# Two helices on a carrier domain: worked questions in binder design

The target is a carrier domain-containing protein, shown here as what may be only one of its domains.

Target sequence: MNTQLMIPQEREQLHSLIREKLECAEEIEDTTLVRELPGVDSMKLLRLLGAVELGFQVNLGFEAIPQVQTVRDIEHLICDSRERYASRAS

Starting binder, the first reference: MSEEELSIILDEITELVEFFMAKEKKGELTEGLLELIEEIVEAAIRILEENPDPKHPEDARLFARFARRFREYVRRVKREVRRRERRRRRR

Backbone model:
């Protein structure tokens, strides 16, 4: 099963998590640089990735943190992880 | 441990992960370097598990979970490097 892209409802779910965990009131776009949002630090990013794991039922490694630059990068991490989980679950 | 202290350790470990990934991409990971990286990560895990932040204990547990995943990945790569070294010596 190929999950290259998230559906619109999942994308909005991700955007809501980003706004909540990074404490951001600004609009979020796929090209938004998450590390450049006001007040974002490594701890907030860790909390965001933890929430992503729970909300999307994926398993991310610590190496995901340095790979994240844009919101699109987080989407890719979710999709890549789903391929691994789908293989294990089946 | 305070949230600030935890954040400092997280930043340092994040830099270590970046260093590891850069070396891995270039094929420059040696057994000695991997042993050092593993020791640093193990020390961080021990600190997190033994000194949770009383205000935000879940942050330390979350960090430790990610750190343990990195440690296991480092250990896997170290085993692979050791196997390559043993094969080379038996020529």
């Amino acid at each position: 099963m190929n999950t290259q892209l998230m559906i619109p409802q999942e994308r909005e779910q991700l955007h809501s998590l980003i706004r909540e965990k990074l404490e951001c009131a600004e609009e979020i776009e796929d090209t938004t640089l998450v590390r450049e949002l006001p007040g974002v630090d490594s701890m907030k990013l860790l909390r965001l990735l933890g929430a992503v794991e729970l909300g999307f039922q994926v398993n991310l490694g610590f190496e995901a943190i340095p790979q994240v630059q844009t919101v699109r990068d987080i989407e890719h991490l979710i999709c890549d992880s789903r391929e691994r989980y789908a293989s294990r679950a089946s | 441990m305070s949230e600030e202290e935890l954040s400092i350790i997280l930043d340092e470990i994040t830099e270590l992960v970046e260093f590891f990934m850069a070396k891995e991409k270039k094929g420059e990971l040696t057994e000695g370097l991997l042993e050092l990286i593993e020791e640093i990560v193990e020390a961080a895990i021990r600190i997190l598990e033994e000194n949770p932040d009383p205000k935000h204990p879940e942050d330390a547990r979350l960090f430790a979970r990610f750190a343990r995943r990195f440690r296991e990945y480092v250990r896997r790569v170290k085993r692979e490097v050791r196997r390559r070294e043993r094969r080379r010596r038996r020529r």

Every structure and every verdict on binding below is computed by a structure prediction model; nothing has been measured in the lab.

## Helix 3 over the target's Phe62 and Glu53

Q: Relative to the reference, is the variant with leucine in place of Met21 and leucine in place of Phe66 predicted to bind the target more tightly or more loosely?

A: More loosely, by the model's estimate, so the reference stands. On the binder's helix 1, residue 21 rests against the target's Glu63 before and after. On helix 3, Phe66 covers the target's Leu46, Leu49, Glu53, Leu60, Gly61 and Phe62, while Leu66 keeps only Phe62. Leucine is smaller and has no ring, which probably explains the lost coverage, though the two changes are not separated.

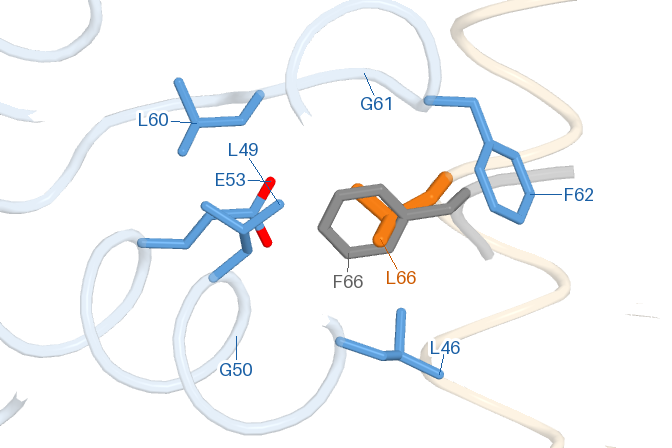
Leucine in place of the binder's Phe66, with the old side chain in gray, the new one in orange and target residues including Leu46, Leu49, Leu60 and Phe62 in blue. Here and below, any dashes link polar atoms that lie close in one sampled model; the discussion ignores those that don't recur across predictions.

Q: Tighter or looser predicted binding after tryptophan in place of Val17 and tyrosine in place of Arg69?

A: Much looser, according to the prediction, and the reference is kept. Val17, on helix 1, sits against the target's Phe62 and Pro66. Arg69, on helix 3, forms a salt bridge with the target's Glu53, hydrogen-bonds to Asn59 and to the backbone of Leu60, and lies against Leu60. The model offers no dependable placement for the variant, so its new contacts cannot be read. One likely factor is that tyrosine has no positive charge to offer Glu53.

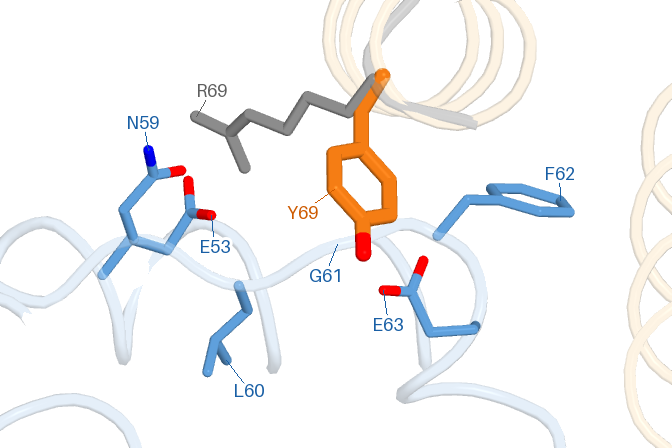
Tyrosine in place of the binder's Arg69, laid onto the earlier design's pose, near the target's Glu53, Asn59 and Leu60.

## The leucines near Met43 and Gly50

Q: Categorise tryptophan in place of Leu6 together with tryptophan in place of Leu62: predicted to be affinity-enhancing, affinity-reducing or affinity-neutral?

A: Affinity-reducing, as predicted; the reference does not move. Leu6, on helix 1, packs against the target's Met43, but Trp6 only grazes it. On helix 3, Leu62 touches the target's Leu46 and Gly50; Trp62 keeps both, adds Leu49 and Glu53, and hydrogen-bonds to Glu53. Elsewhere, the binder's Leu10 loses Ser42, Val17 trades Pro66 for Ile65, and Phe66 loses Glu53. The bulk of two tryptophans may disturb their neighbours, so that local gains do not pay off.

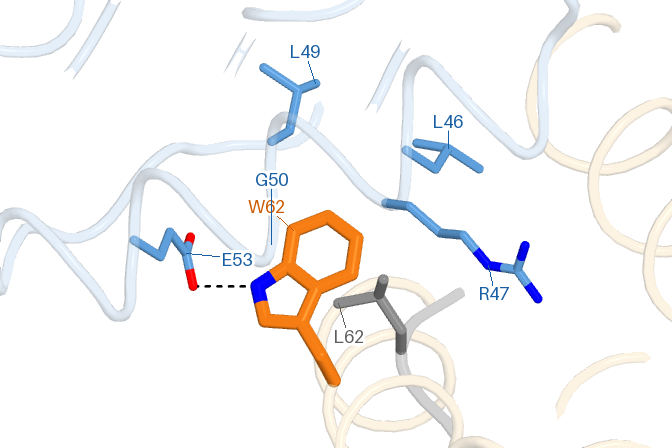
Tryptophan in place of the binder's Leu62, beside the target's Leu46, Leu49, Gly50 and Glu53.

## The middle of helix 3

Q: Relative to the reference, is the variant with glycine in place of Phe66 and isoleucine in place of Ala67 predicted to be a tighter or a looser binder?

A: A far looser one, in the model's view, and the reference carries on unchanged. Phe66 spans six target residues, from Leu46 to Phe62, whereas its neighbour Ala67 only brushes Phe62. No reliable pose emerges for the variant. Glycine has no side chain, so it presumably leaves the apolar surface under Phe66 uncovered; what Ile67 adds or costs cannot be told.

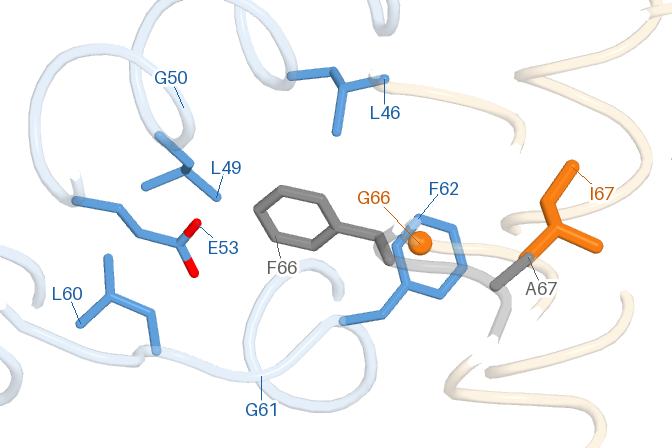
Glycine in place of the binder's Phe66 and isoleucine in place of Ala67, near the target's Leu46, Leu49, Leu60 and Phe62.

Q: Tighter or looser predicted binding after tyrosine in place of Asp59 and leucine in place of Arg69?

A: Looser by a wide margin, the model expects, and the reference stays. Both residues are on helix 3. Asp59 packs on the target's Met43 and forms a salt bridge with Arg47, while Arg69 pairs with Glu53 and hydrogen-bonds to Asn59 and the Leu60 backbone. The replacements are both uncharged, so neither can restore its salt bridge, a plausible part of the loss. The variant's own pose is too uncertain to say more.

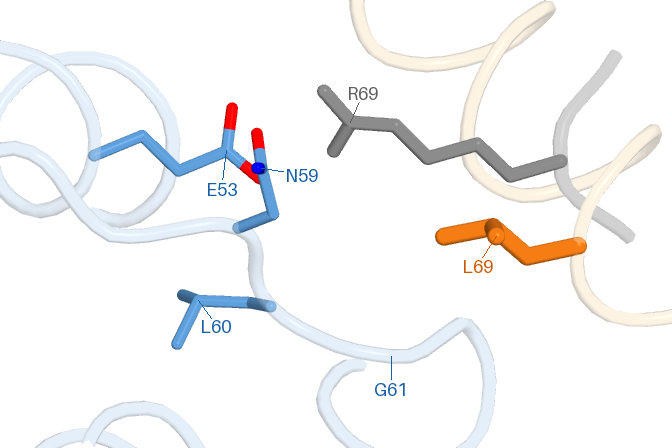
Leucine in place of the binder's Arg69, near the target's Glu53, Asn59, Leu60 and Gly61.

## Both helices at the target's Phe62

Q: Categorise methionine in place of Ile13 together with histidine in place of Phe70: predicted to be affinity-enhancing, affinity-reducing or affinity-neutral?

A: Affinity-reducing, by prediction, so the reference holds. Residue 13 on helix 1 and residue 70 on helix 3 both pack on the target's Phe62 before and after, and His70 gains a hydrogen bond to Glu63. The binder's His56 also picks up Arg47, while Leu62 swaps Gly50 for Arg47 and Arg69 loses the Leu60 backbone. These mixed contacts do not settle the matter; histidine, more polar than phenylalanine, may simply suit Phe62 less well.

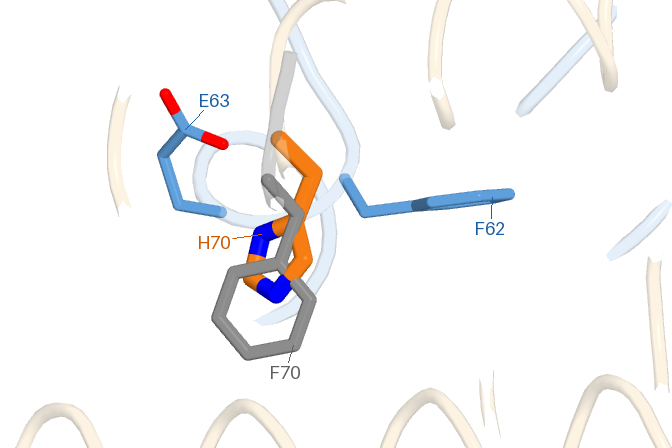
Histidine in place of the binder's Phe70, near the target's Phe62 and Glu63.

## From Leu46 to Glu53

Q: Relative to the reference, is the variant with phenylalanine in place of Leu62 and threonine in place of Arg69 predicted to bind more tightly or more loosely?

A: Neither; predicted affinity is about the same, and the reference is retained. Phe62 on the binder keeps the target's Leu46 and Gly50 and adds Leu49 and Glu53. Thr69 gives up every polar contact of Arg69 and rests on the target's Phe62 instead. The whole pose shifts, with the binder's Ser7 now hydrogen-bonding to Asp41 and Asp11 to the backbone of Ser42. The larger apolar ring at 62 may offset the missing charge at 69, but the pair was not split.

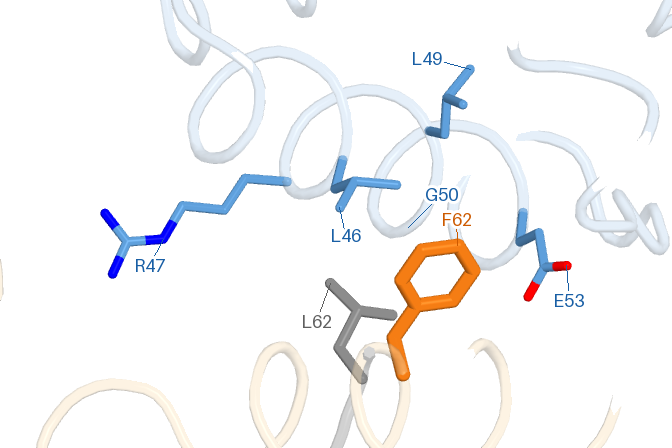
Phenylalanine in place of the binder's Leu62, near the target's Leu46, Leu49, Gly50 and Glu53.

Q: Tighter or looser predicted binding after methionine in place of Leu10 and glycine in place of Arg65?

A: Looser, the model predicts, and the reference remains. On helix 1, Leu10 packs on the target's Ser42, Met43, Leu46 and Phe62; Met10 has only faint contact with the first three. On helix 3, Arg65 forms a salt bridge with Glu53, and Gly65, lacking a side chain, touches nothing steadily. New hydrogen bonds from the binder's Ser7, Asp11 and Thr14 to Asp41 and Ser42 evidently do not compensate. Losing the charge pair is a likely cost, though Met10 may share the blame.

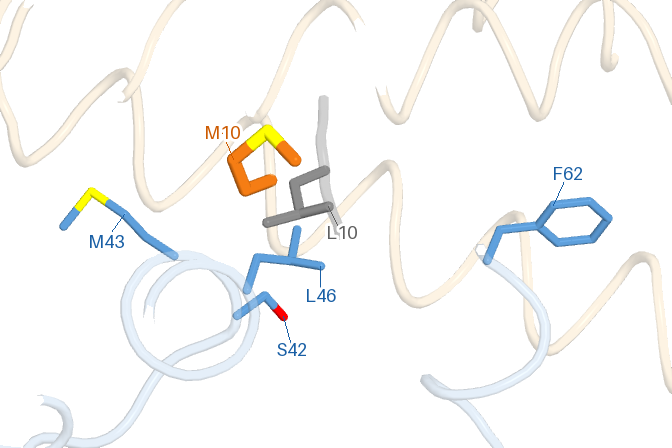
Methionine in place of the binder's Leu10, near the target's Ser42, Met43, Leu46 and Phe62.

## The phenylalanines of helix 3

Q: Categorise tyrosine in place of Phe63 together with tyrosine in place of Phe66: predicted to be affinity-enhancing, affinity-reducing or affinity-neutral?

A: Strongly affinity-reducing, in the model's estimate; the reference is unaltered. Phe63 packs on the target's Leu46 and Phe62, and Phe66 on a wider patch that includes both. The variant has no trustworthy pose. Tyrosine keeps the ring but adds a polar hydroxyl, which probably sits poorly against such apolar neighbours. Which tyrosine matters more is unknown.

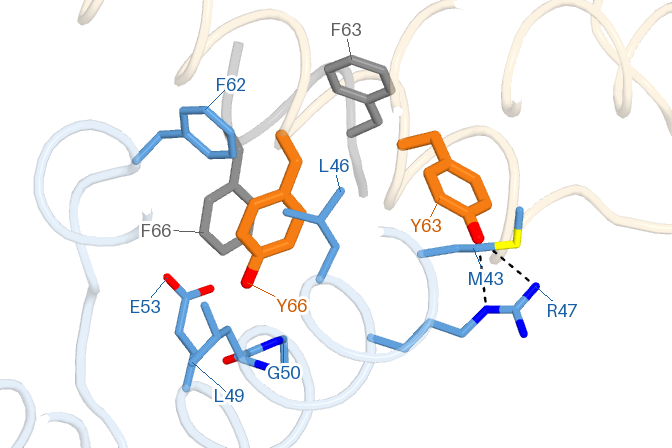
Tyrosine in place of the binder's Phe66 and Phe63, near the target's Met43, Leu46, Leu49 and Phe62.

Q: Relative to the reference, is the variant with isoleucine in place of Val17 and methionine in place of Phe66 predicted to be a tighter or a looser binder?

A: Much looser, on the model's reckoning, and the reference stands. Val17 touches the target's Phe62 and Pro66, and Phe66 covers its six-residue patch. The model cannot place the variant with confidence. Methionine is apolar but lacks a flat aromatic ring, a possible reason for the drop; the share owed to Ile17 is unclear.

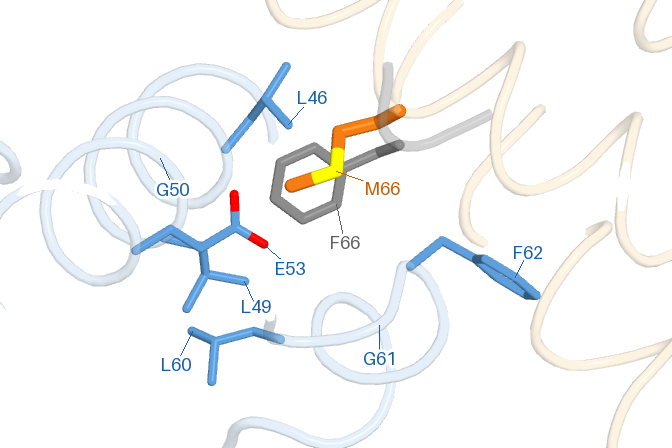
Methionine in place of the binder's Phe66, near the target's Leu46, Leu49, Leu60 and Phe62.

## The charged and polar edge

Q: Tighter or looser predicted binding after methionine in place of Leu62 and serine in place of Arg69?

A: Looser, by the computed ranking, so the reference is kept. Met62 holds the target's Gly50 but exchanges Leu46 for Arg47. Ser69 loses Glu53, Asn59 and Leu60, making only slight contact with Phe62. The binder's Phe63 gains Met43, while Leu10 loses Ser42 and Phe66 loses Leu60. Serine is short and uncharged, so it cannot replace arginine's salt bridge, which may account for some of the decline.

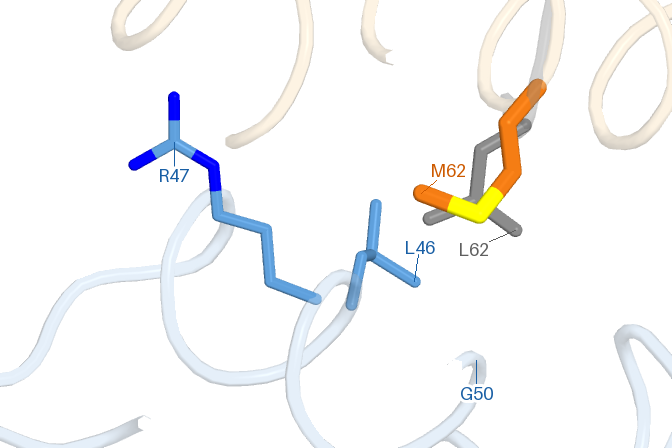
Methionine in place of the binder's Leu62, near the target's Leu46, Arg47 and Gly50.

Q: Categorise valine in place of Asp59 together with histidine in place of Arg69: predicted to be affinity-enhancing, affinity-reducing or affinity-neutral?

A: Affinity-reducing, and severely so in the prediction; the reference goes on. Val59 still packs on the target's Met43 and Arg47, but the salt bridge to Arg47 is gone. His69 leaves Glu53, Asn59 and Leu60 and rests on Gly61. Two charge pairings vanish at once, which probably hurts, though the round cannot say which counts for more.

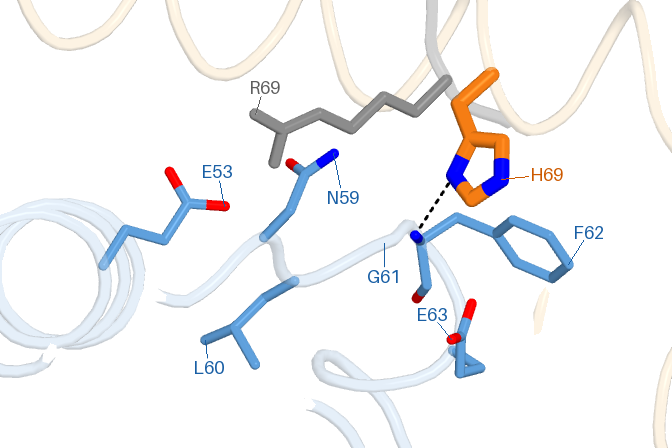
Histidine in place of the binder's Arg69, near the target's Glu53, Asn59, Leu60 and Gly61.

Q: Relative to the reference, is the variant with alanine in place of Glu3 and threonine in place of Ile13 predicted to bind more tightly or more loosely?

A: Neither, to the model; affinity is expected to be about equal, and the reference stays. Both positions are on helix 1. Glu3 forms a salt bridge with the target's Arg47 and Ile13 packs on Phe62, yet their replacements make no lasting contact. A lone salt bridge can be worth little, since both charges must give up water to form it, and that may be the case at position 3.

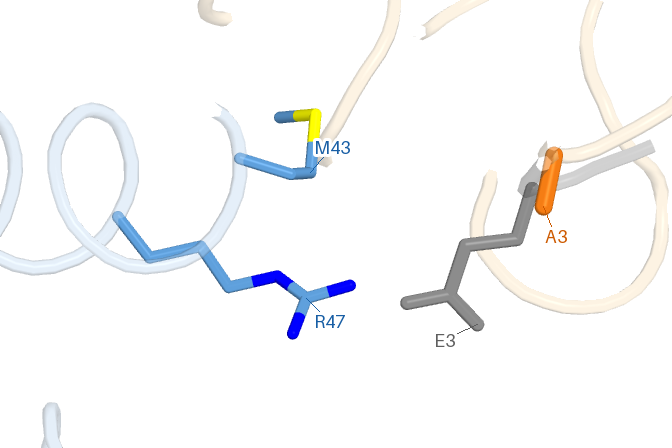
Alanine in place of the binder's Glu3, near the target's Met43 and Arg47.

## Helix 1 and helix 3 around Leu46

Q: Tighter or looser predicted binding after tyrosine in place of Leu10 and leucine in place of Phe63?

A: Tighter, the model predicts, and this variant becomes the reference. Tyr10 keeps the target's Ser42 and Leu46, drops Met43 and Phe62, and gains Ile65. Leu63 keeps Leu46 but releases Phe62. The binder's Ser7 now packs on Met43 and Thr14 on Pro66, while Phe66 loses Leu46 and Arg69 its hydrogen bond to Asn59. Gains and losses look balanced, so the contacts do not explain the improvement or assign it to either change.

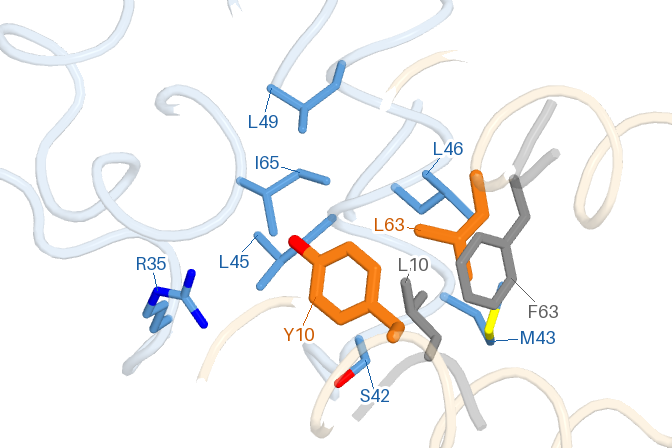
Tyrosine in place of the binder's Leu10 and leucine in place of Phe63, near the target's Ser42, Met43, Leu46 and Ile65.

Q: Categorise leucine in place of Tyr10 together with methionine in place of Val17, on the reference that now carries Leu63: predicted to be affinity-enhancing, affinity-reducing or affinity-neutral?

A: Strongly affinity-enhancing, by prediction, and the variant becomes the new reference. Leu10 regains the target's Met43 alongside Ser42 and Leu46, giving up Ile65. Met17 holds Phe62 and Pro66 as valine does and adds Ile65. The binder's Phe66 packs on Leu46 again. Methionine's longer, flexible, apolar side chain may explain the extra reach at 17, but the gain belongs to the pair.

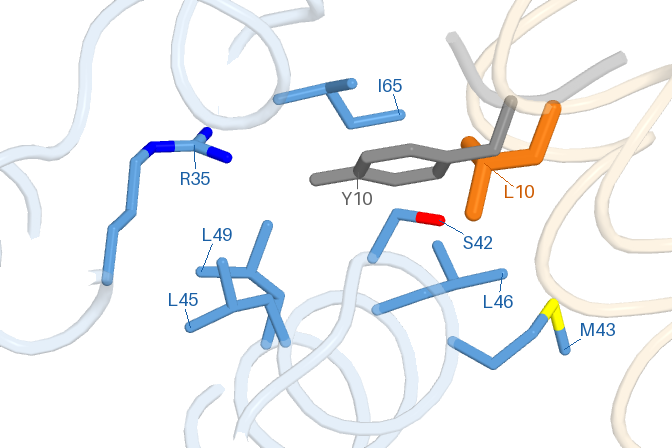
Leucine in place of the binder's Tyr10, near the target's Ser42, Met43, Leu46 and Ile65.

Q: Relative to the reference, is the variant with alanine in place of Leu10 and asparagine in place of Tyr73 predicted to be a tighter or a looser binder?

A: Looser, as modelled, so the reference is unchanged. Ala10 barely reaches the target's Ser42 and Met43 and loses Leu46. Asn73, on helix 3, still packs on Phe62. The binder's Phe66 also loses Leu49 and Leu60, and Arg69 loses Asn59. Alanine is probably too small to fill leucine's place, though Asn73 may contribute.

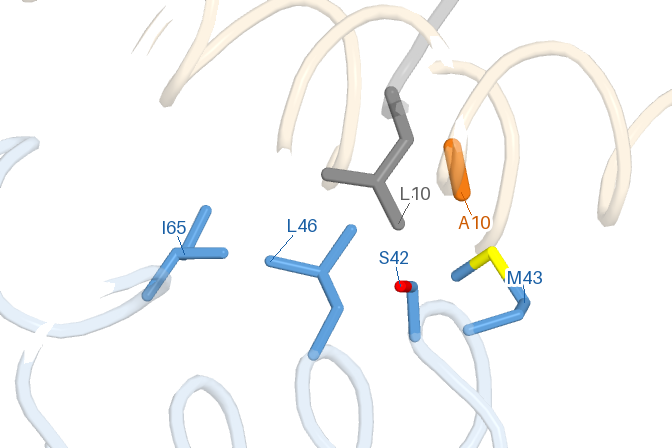
Alanine in place of the binder's Leu10, near the target's Ser42, Met43, Leu46 and Ile65.

## The whole interface

The best design overall is the last reference. It differs from the start only by methionine in place of Val17 and leucine in place of Phe63, and its predicted binding is far stronger than the start's.

Final binder: MSEEELSIILDEITELMEFFMAKEKKGELTEGLLELIEEIVEAAIRILEENPDPKHPEDARLLARFARRFREYVRRVKREVRRRERRRRRR

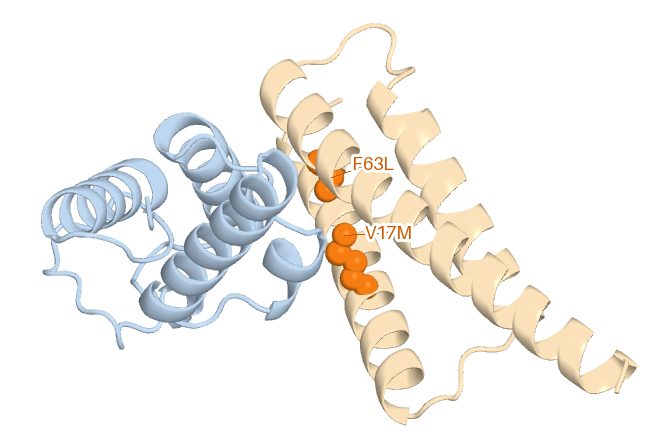
The whole final complex, with the target in pale blue, the binder in pale orange and the side chains that differ from the start as orange spheres.

## What this target wants from a binder

The predictions favor two helices that lay apolar side chains along the target's Met43, Leu46, Phe62, Ile65 and Pro66, with charged residues at the edge. On helix 1, position 10 suits leucine: alanine and methionine both came with losses, and tyrosine came with a gain that the return to leucine, made alongside Met17, surpassed. Position 17 favors methionine over valine, while tryptophan and isoleucine appeared only in much weaker variants.

On helix 3, Phe66 looks like the centre of the interface. Leucine, glycine, tyrosine and methionine all accompanied losses there, so an unmodified aromatic ring is the safest choice. Position 63 accepts leucine, and position 62 takes leucine or perhaps phenylalanine, with tryptophan and methionine less promising.

For charge, the predictions favor keeping Asp59 opposite the target's Arg47, and Arg65 and Arg69 opposite Glu53. The case for Arg69 is not absolute, because threonine there held level when phenylalanine stood at 62. Glu3 and Ile13 seem more open to change. What to avoid is shrinking or adding polarity to the apolar core, or giving up the helix 3 charges without something in return. Since every round joined two changes, these remain leanings, best tested one position at a time.